Designing a Minibinder for an Exposed Strand Edge

The edge of a beta strand poses a chemical problem. Its backbone offers hydrogen bonds, but water can already satisfy them, so a binder must pair with that backbone while also suiting the side chains around it. Our site mixes greasy, polar and charged groups, and belongs to a precorrin-2 dehydrogenase/sirohydrochlorin ferrochelatase family protein from Sulfurihydrogenibium azorense. All structures and outcomes here are computed predictions rather than measurements.

Target sequence: MNPFPIILNIRDKKFLVIGGGKVATEKIKRLLIFTKNITILSPDLTSELKEIVDKEHLTYISQKYAPELISDYDIIIVAVNDIELQKKIYQYAKKITSYVTL

Starting minibinder, 89 residues: DEDDLIFAILYPDEDEDGNPYWNLFLEYYEGADPYADPILLLNQRLDIDPDTDPVATYDPDTNTISVYPEGSDTPAYTYDLAELYRRAQ

Computed backbone of the complex, before any changes:
Amino acid sequence: MNPFPIILNIRDKKFLVIGGGKVATEKIKRLLIFTKNITILSPDLTSELKEIVDKEHLTYISQKYAPELISDYDIIIVAVNDIELQKKIYQYAKKITSYVTL
Amino acid sequence: DEDDLIFAILYPDEDEDGNPYWNLFLEYYEGADPYADPILLLNQRLDIDPDTDPVATYDPDTNTISVYPEGSDTPAYTYDLAELYRRAQ
Repeated sequence: MNPFPIILNIRDKKFLVIGGGKVATEKIKRLLIFTKNITILSPDLTSELKEIVDKEHLTYISQKYAPELISDYDIIIVAVNDIELQKKIYQYAKKITSYVTL
Repeated sequence: DEDDLIFAILYPDEDEDGNPYWNLFLEYYEGADPYADPILLLNQRLDIDPDTDPVATYDPDTNTISVYPEGSDTPAYTYDLAELYRRAQ
């Protein structure tokens, strides 16, 4: 009985969460257990996520997704509702980074 | 069994006084289904120098997760996943 191992050492990893809705909010809540080095990229945020950003002092970039915005991050979490946009972001991030999602 | 996943997350945290420490978080996923409820195997503060960079590893021969202090060939902690899984049942 051997599970497939996914081992993450999270010190000094820069996380980018793309999206600002309910999915993004839930992913950020879980991620905050492990790190505060989180940047959120979205034109707008839910009220709950705005409160979290203020309380935890997270970095927020109020912009639409653009491919050049993801190169400075170690781990990309895609939390958009648009399935075609999700596919584009995932394929691009996979090409330029070693770590694309959790 | 071969579709199962183990997530091992080694991360820095702070106690209530702001003192840093390393924590090890282990979750087990049966059948490799990301929508299945995970089984929490371990959430434990480690007694490792917080100013150093320990490494977590998996050994498939013994089915264990080990945590090595920075630069050490000797693990400070070793966890038997089968034993942890049994305890979580």

The binder's first strand and the loop before it pair with the backbone of target Phe4, Ile6, Leu8 and Ile10. Its second strand reaches a target helix at Arg30 and Phe34, and a loop meets target Arg11. Each trial makes replacements in the best binder so far, which we call the reference.

Does the Asp51Trp, Tyr58Trp variant gain or lose affinity compared with the starting design?

Result: It loses predicted affinity. In the reference, binder Asp51 has no lasting target contact, while Tyr58 rests against target Pro5. The variant cannot be placed reliably, so we cannot tell which bulky indole is responsible.

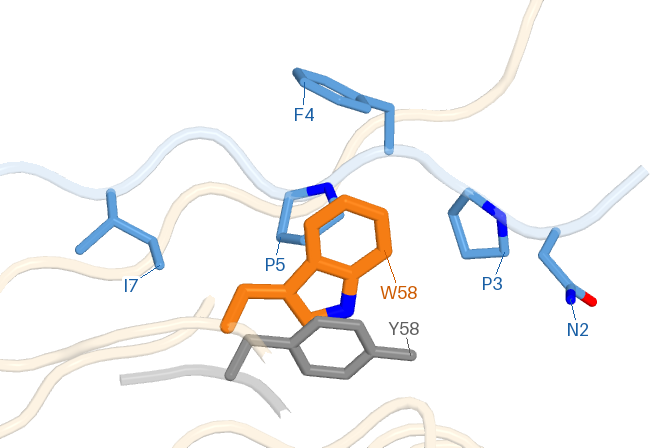
Tyr58Trp is shown near target Pro3, Pro5 and Ile7, with the old side chain gray, the new one orange and target residues blue. The close-ups each come from a single predicted structure, whose polar contacts are dashed; only those that persist from model to model count as bonds in the text.

In which direction does Asp3Tyr push binding?

Result: Nowhere much; predicted binding stays put. The new loop tyrosine lies against target Asn2 and Phe4, where the aspartate had no regular partner. Other contacts come and go, including losses at target Pro3, so the changes may cancel. We keep the reference.

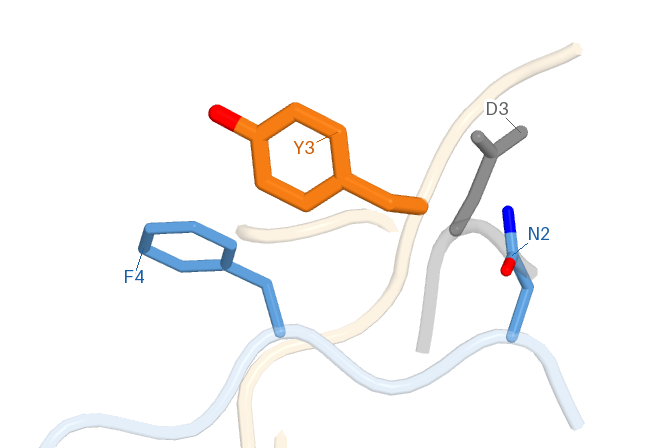
Asp3Tyr is shown beside target Asn2 and Phe4.

Does the Asp1Trp, Asp53Glu, Ala56Ile variant hold on more tightly?

Result: Seemingly not; its modelled grip loosens. Binder Asp1 and Ala56 only graze the target, whereas Asp53 forms a salt bridge with target Arg11. A longer acid might disturb that pairing, but the variant's placement is too uncertain to say.

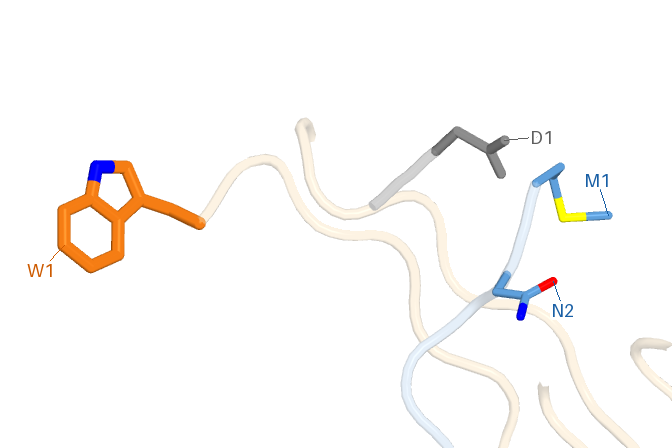
Asp1Trp is overlaid on the reference pose beside target Met1 and Asn2.

Does Tyr28Ile cost us anything in binding?

Result: No real cost; predicted binding holds. On the binder's second strand, tyrosine meets target Pro3, while isoleucine meets target Met1 instead. This looks like an even exchange of nonpolar contacts, and the reference stands.

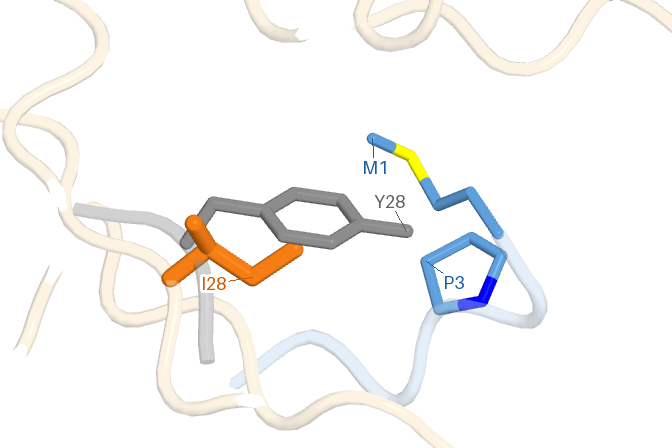
Tyr28Ile is shown with target Met1 and Pro3.

Would the Ile9Tyr, Pro60Thr variant bind less well than the reference?

Result: Yes, less well, the prediction says. Binder Ile9 nestles against target Ile10 and Phe34, and the backbone of binder Pro60 hydrogen-bonds to target Asn2. Tyrosine may crowd the greasy patch, although two replacements and no dependable structure leave the cause open.

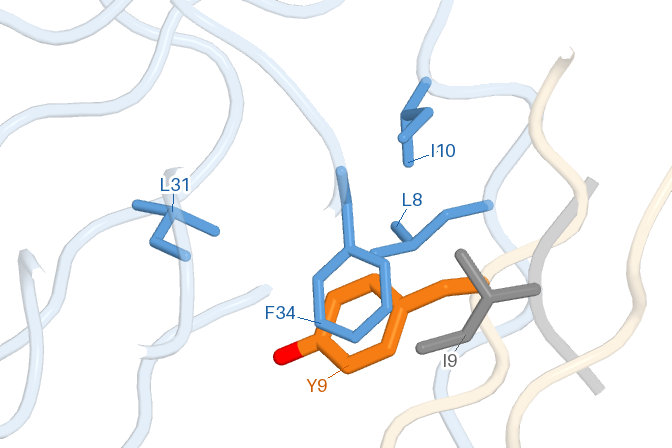
Ile9Tyr is shown among target Leu8, Ile10, Leu31 and Phe34.

Is affinity gained or lost with Phe25Leu, Glu27Asn and Pro54Thr?

Result: Predicted affinity is lost. These replacements remove the ring that meets target Phe34 and the charge that pairs with target Arg30, and alter a loop near target Asn9. Poorer contact with the helix is plausible, but no trustworthy complex emerges to confirm it.

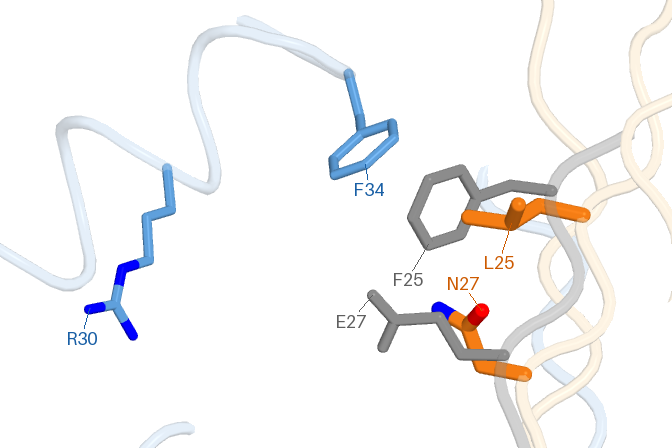
Phe25Leu and Glu27Asn are shown with target Arg30 and Phe34.

In which direction do Tyr28His, Tyr58Arg and Ile65Val push binding?

Result: Downward, in the prediction. Binder Tyr28 and Tyr58 cover target Pro3 and Pro5 respectively, while binder Ile65 only brushes target Ile7. More polar side chains may suit those proline rings poorly, though the variant's position is unresolved. The starting design remains our reference.

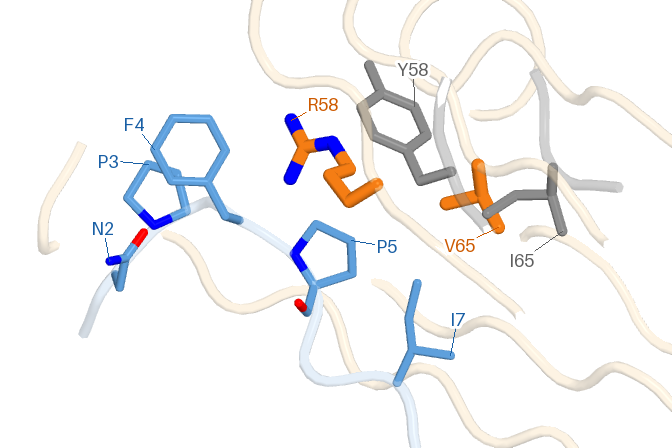
Tyr58Arg and Ile65Val are shown near target Pro3, Pro5 and Ile7.

Does the Phe7Leu variant hold the target more tightly?

Result: Seemingly yes, as modelled, and it becomes the reference. Both side chains meet target Ile6 from the first strand. Elsewhere, binder Tyr29 gains a hydrogen bond to target Arg30, and the backbone of binder Pro54 gains one to target Asn9. Perhaps the smaller, branched leucine lets the surfaces settle together.

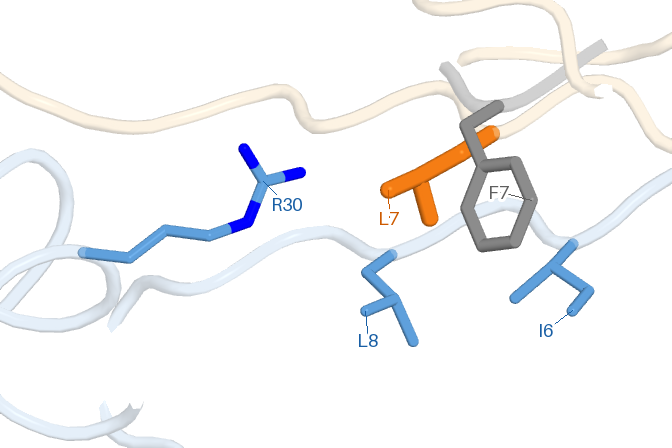
Phe7Leu is shown with target Ile6, Leu8 and Arg30.

Does Ile6Gly cost us anything?

Result: Yes, a great deal of predicted binding is lost. Binder Ile6 lies against target Pro3 and Pro5 while its backbone pairs with target Phe4 and Ile6. With glycine, no reliable arrangement is found. Removing the side chain probably sacrifices nonpolar contact and makes the pairing strand more flexible.

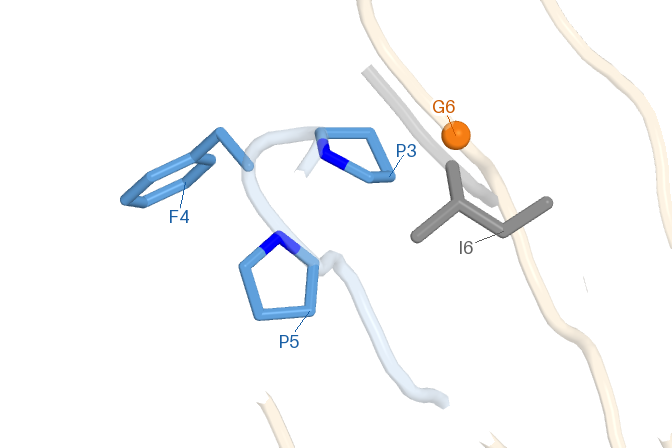
Ile6Gly is overlaid on the reference pose near target Pro3, Phe4 and Pro5.

Would the Phe25Trp variant bind less well than the reference?

Result: No, it is expected to bind better, and we carry it forward. Phenylalanine reaches target Phe34, while tryptophan spans both target Ile33 and Phe34. The broader ring likely shields more of this greasy helix face from water.

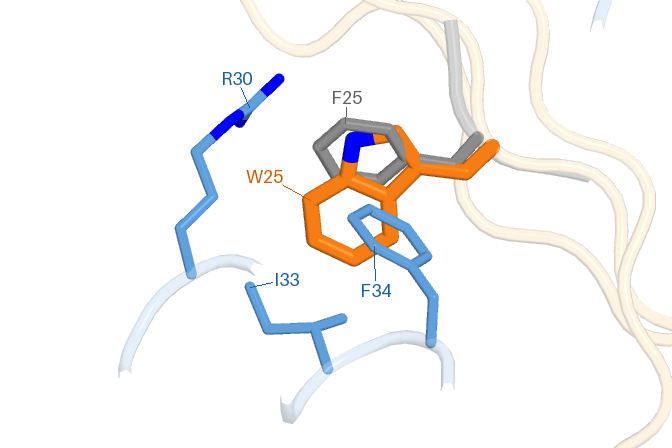
Phe25Trp is shown with target Arg30, Ile33 and Phe34.

Does the Ile6Leu, Pro50Ile, Asn63Asp variant gain or lose affinity?

Result: It gains predicted affinity and becomes the reference. Binder Leu6 keeps the strand pairing and contact with target Pro3, but releases target Pro5. Binder Ile50 preserves a backbone hydrogen bond to target Arg11. Binder position 63 shifts from touching target Asn2 to lying against target Met1 and bonding to its backbone. Binder Tyr58 and Leu81 also gain contacts at the target's N-terminus. A closer fit there may explain the gain, but no single replacement can claim it.

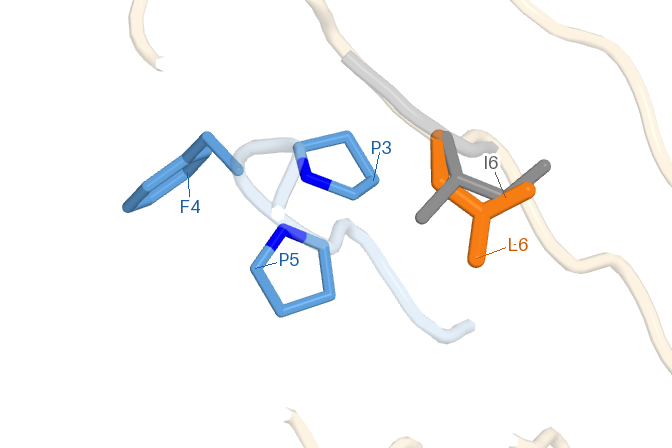
Ile6Leu is shown near target Pro3, Phe4 and Pro5.

Which way do Leu7Met and Pro54Glu push binding?

Result: Steeply downward, as computed. Binder Leu7 sits against target Ile6, and binder Pro54 skims target Asn9. Flexible methionine may fit less snugly, or the loop may miss proline's rigidity. Without a credible bound structure, both remain guesses.

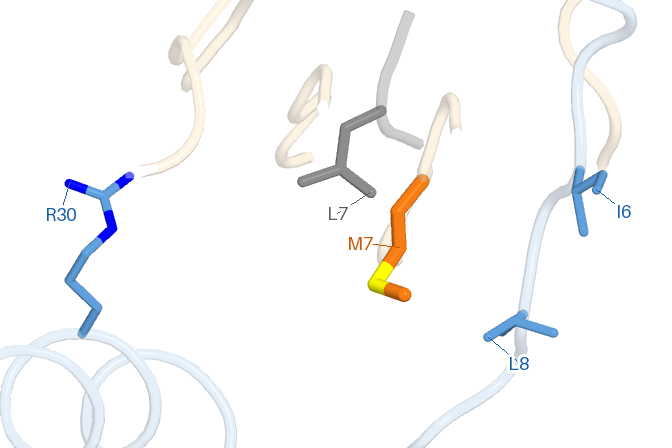
Leu7Met is shown with target Ile6, Leu8 and Arg30.

Does the Thr52Tyr, Asp53Leu, Pro54Asn variant hold on more tightly?

Result: Seemingly not; its predicted grip loosens. This binder loop gives up the backbone hydrogen bond from position 52 and the salt bridge from position 53, both to target Arg11. Leucine offers that positive charge no counterpart, and a new backbone bond from binder Asn54 to target Asn9 apparently fails to compensate.

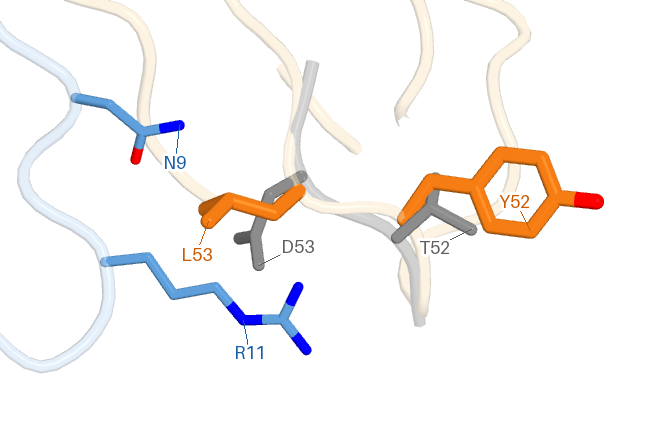
Asp53Leu and Thr52Tyr are shown with target Asn9 and Arg11.

Do Leu5Glu and Thr52Tyr cost us any binding?

Result: No, predicted binding improves, and both enter the reference. Binder position 5 goes from resting on target Ile6 to merely grazing it, and Tyr52 again lacks the bond to target Arg11. However, binder Asp53 keeps its salt bridge and adds a hydrogen bond to target Asn9, while binder Tyr58 reaches target Asn2. The replaced residues' own contacts do not explain the gain, which may be indirect.

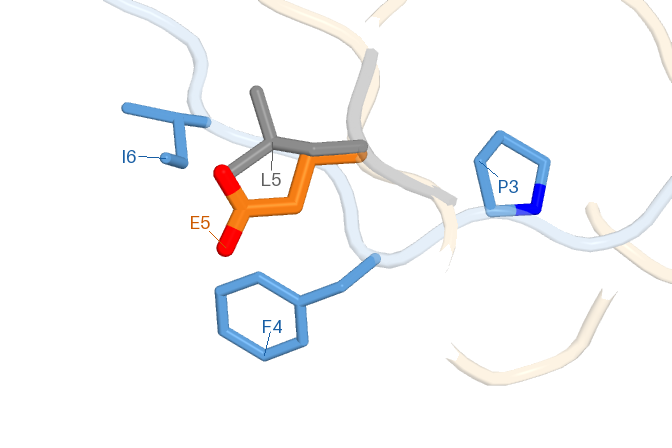
Leu5Glu is shown near target Pro3, Phe4 and Ile6.

Would the Leu7Asn, Pro12Gly, Tyr85Met variant bind less well?

Result: Yes, less well by prediction. Polar binder Asn7 scarcely reaches the greasy target Ile6, and binder Gly12 largely lets go of target Arg11. Binder Met85 still meets target Met1, but binder Asp53 loses its links to target Asn9 and Arg11. Any of these losses could contribute.

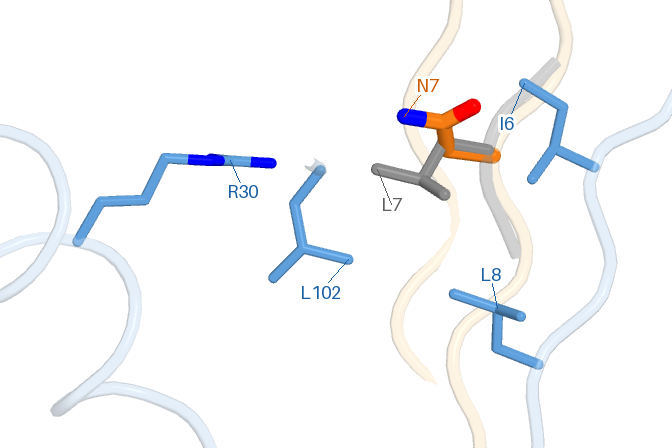
Leu7Asn is shown with target Ile6, Leu8, Arg30 and Leu102.

Does the Asp1Lys, Trp22His, Pro54Ser variant gain or lose affinity?

Result: It suffers a large loss of predicted affinity. Binder Trp22 covers target Asn9 and Arg11, whereas the smaller histidine hardly reaches the arginine, and binder Asp53 loses its bonds to both. New backbone bonds, from binder Lys1 to target Met1 and binder Ser54 to target Asn9, seem a poor exchange.

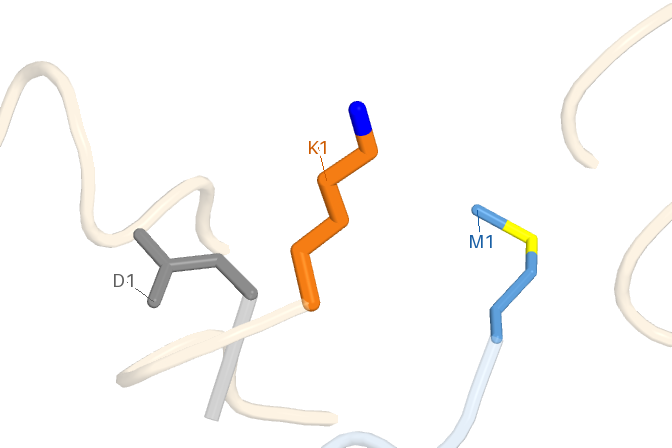
Asp1Lys is shown beside target Met1.

In which direction does Ala82Leu push binding?

Result: Predicted binding stays about where it is. Either residue touches target Met1 from the binder's helix, so the extra bulk appears to add little. The reference keeps alanine.

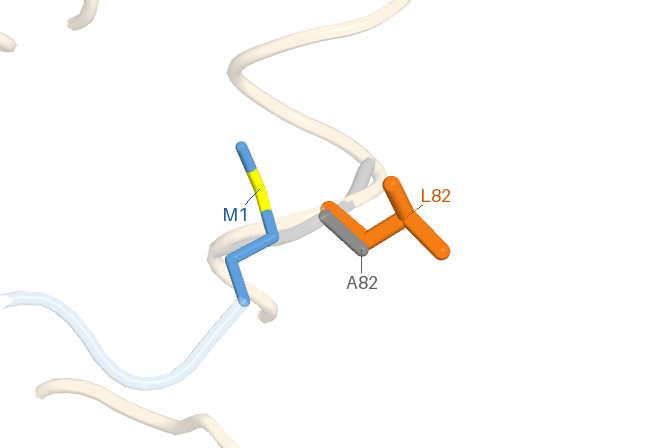
Ala82Leu is shown beside target Met1.

Does the Leu7Val, Pro60Ser variant hold the target more tightly?

Result: Seemingly not; its modelled grip stays similar. Valine, also branched and nonpolar, maintains contact with target Ile6, and binder position 60 only brushes target Asn2 either way. The reference is unchanged.

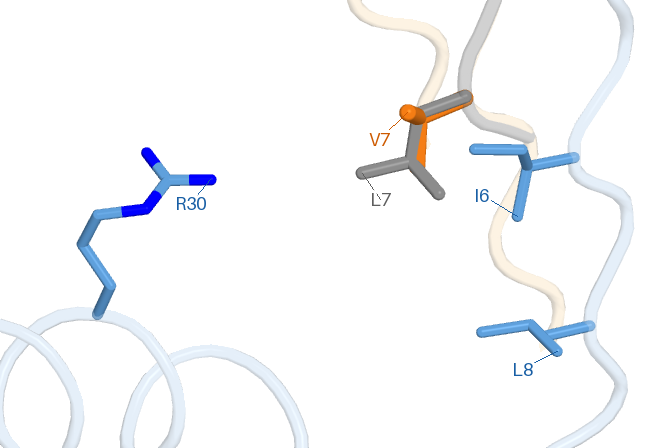
Leu7Val is shown with target Ile6, Leu8 and Arg30.

The best design overall carries Leu5Glu, Ile6Leu, Phe7Leu, Phe25Trp, Pro50Ile, Thr52Tyr and Asn63Asp. Its interface is modelled with confidence, and it is predicted to bind far better than the start.

Final sequence: DEDDELLAILYPDEDEDGNPYWNLWLEYYEGADPYADPILLLNQRLDIDIDYDPVATYDPDTDTISVYPEGSDTPAYTYDLAELYRRAQ

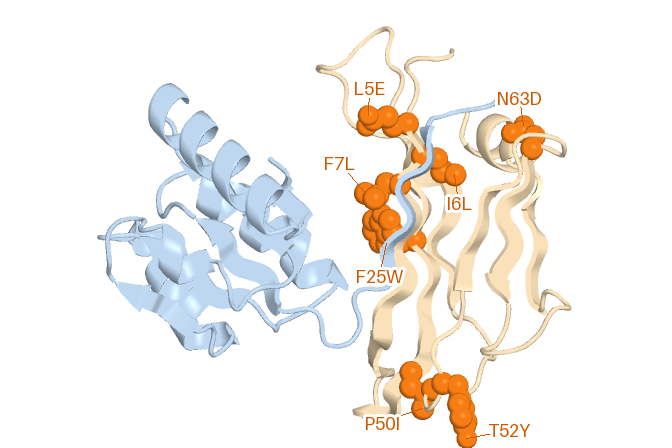
The final complex is shown with the target pale blue, the binder pale orange and side chains that differ from the start as orange spheres.

What, then, does this target want? The predictions favor backbone pairing through binder positions 4, 6, 8 and 10, supported by branched nonpolar side chains: leucine or isoleucine at 6, leucine or perhaps valine at 7, and the retained isoleucine at 9. They favor tryptophan at binder position 25 across target Ile33 and Phe34, with binder Glu27 kept beside target Arg30. In the best model, binder Trp22 and Asp53 give target Asn9 and Arg11 a broad ring and a negative charge, while binder Tyr28, Tyr58, Asp63 and the helix surround the target's N-terminus.

The predictions most clearly disfavor glycine at binder position 6. Less certainly, because the replacements come in groups, they argue against a polar residue at 7, smaller side chains at 22 or 25, loss of the acid at 53, and replacing Pro54 or Tyr58. Added bulk at binder positions 3 and 82 brings no clear predicted benefit.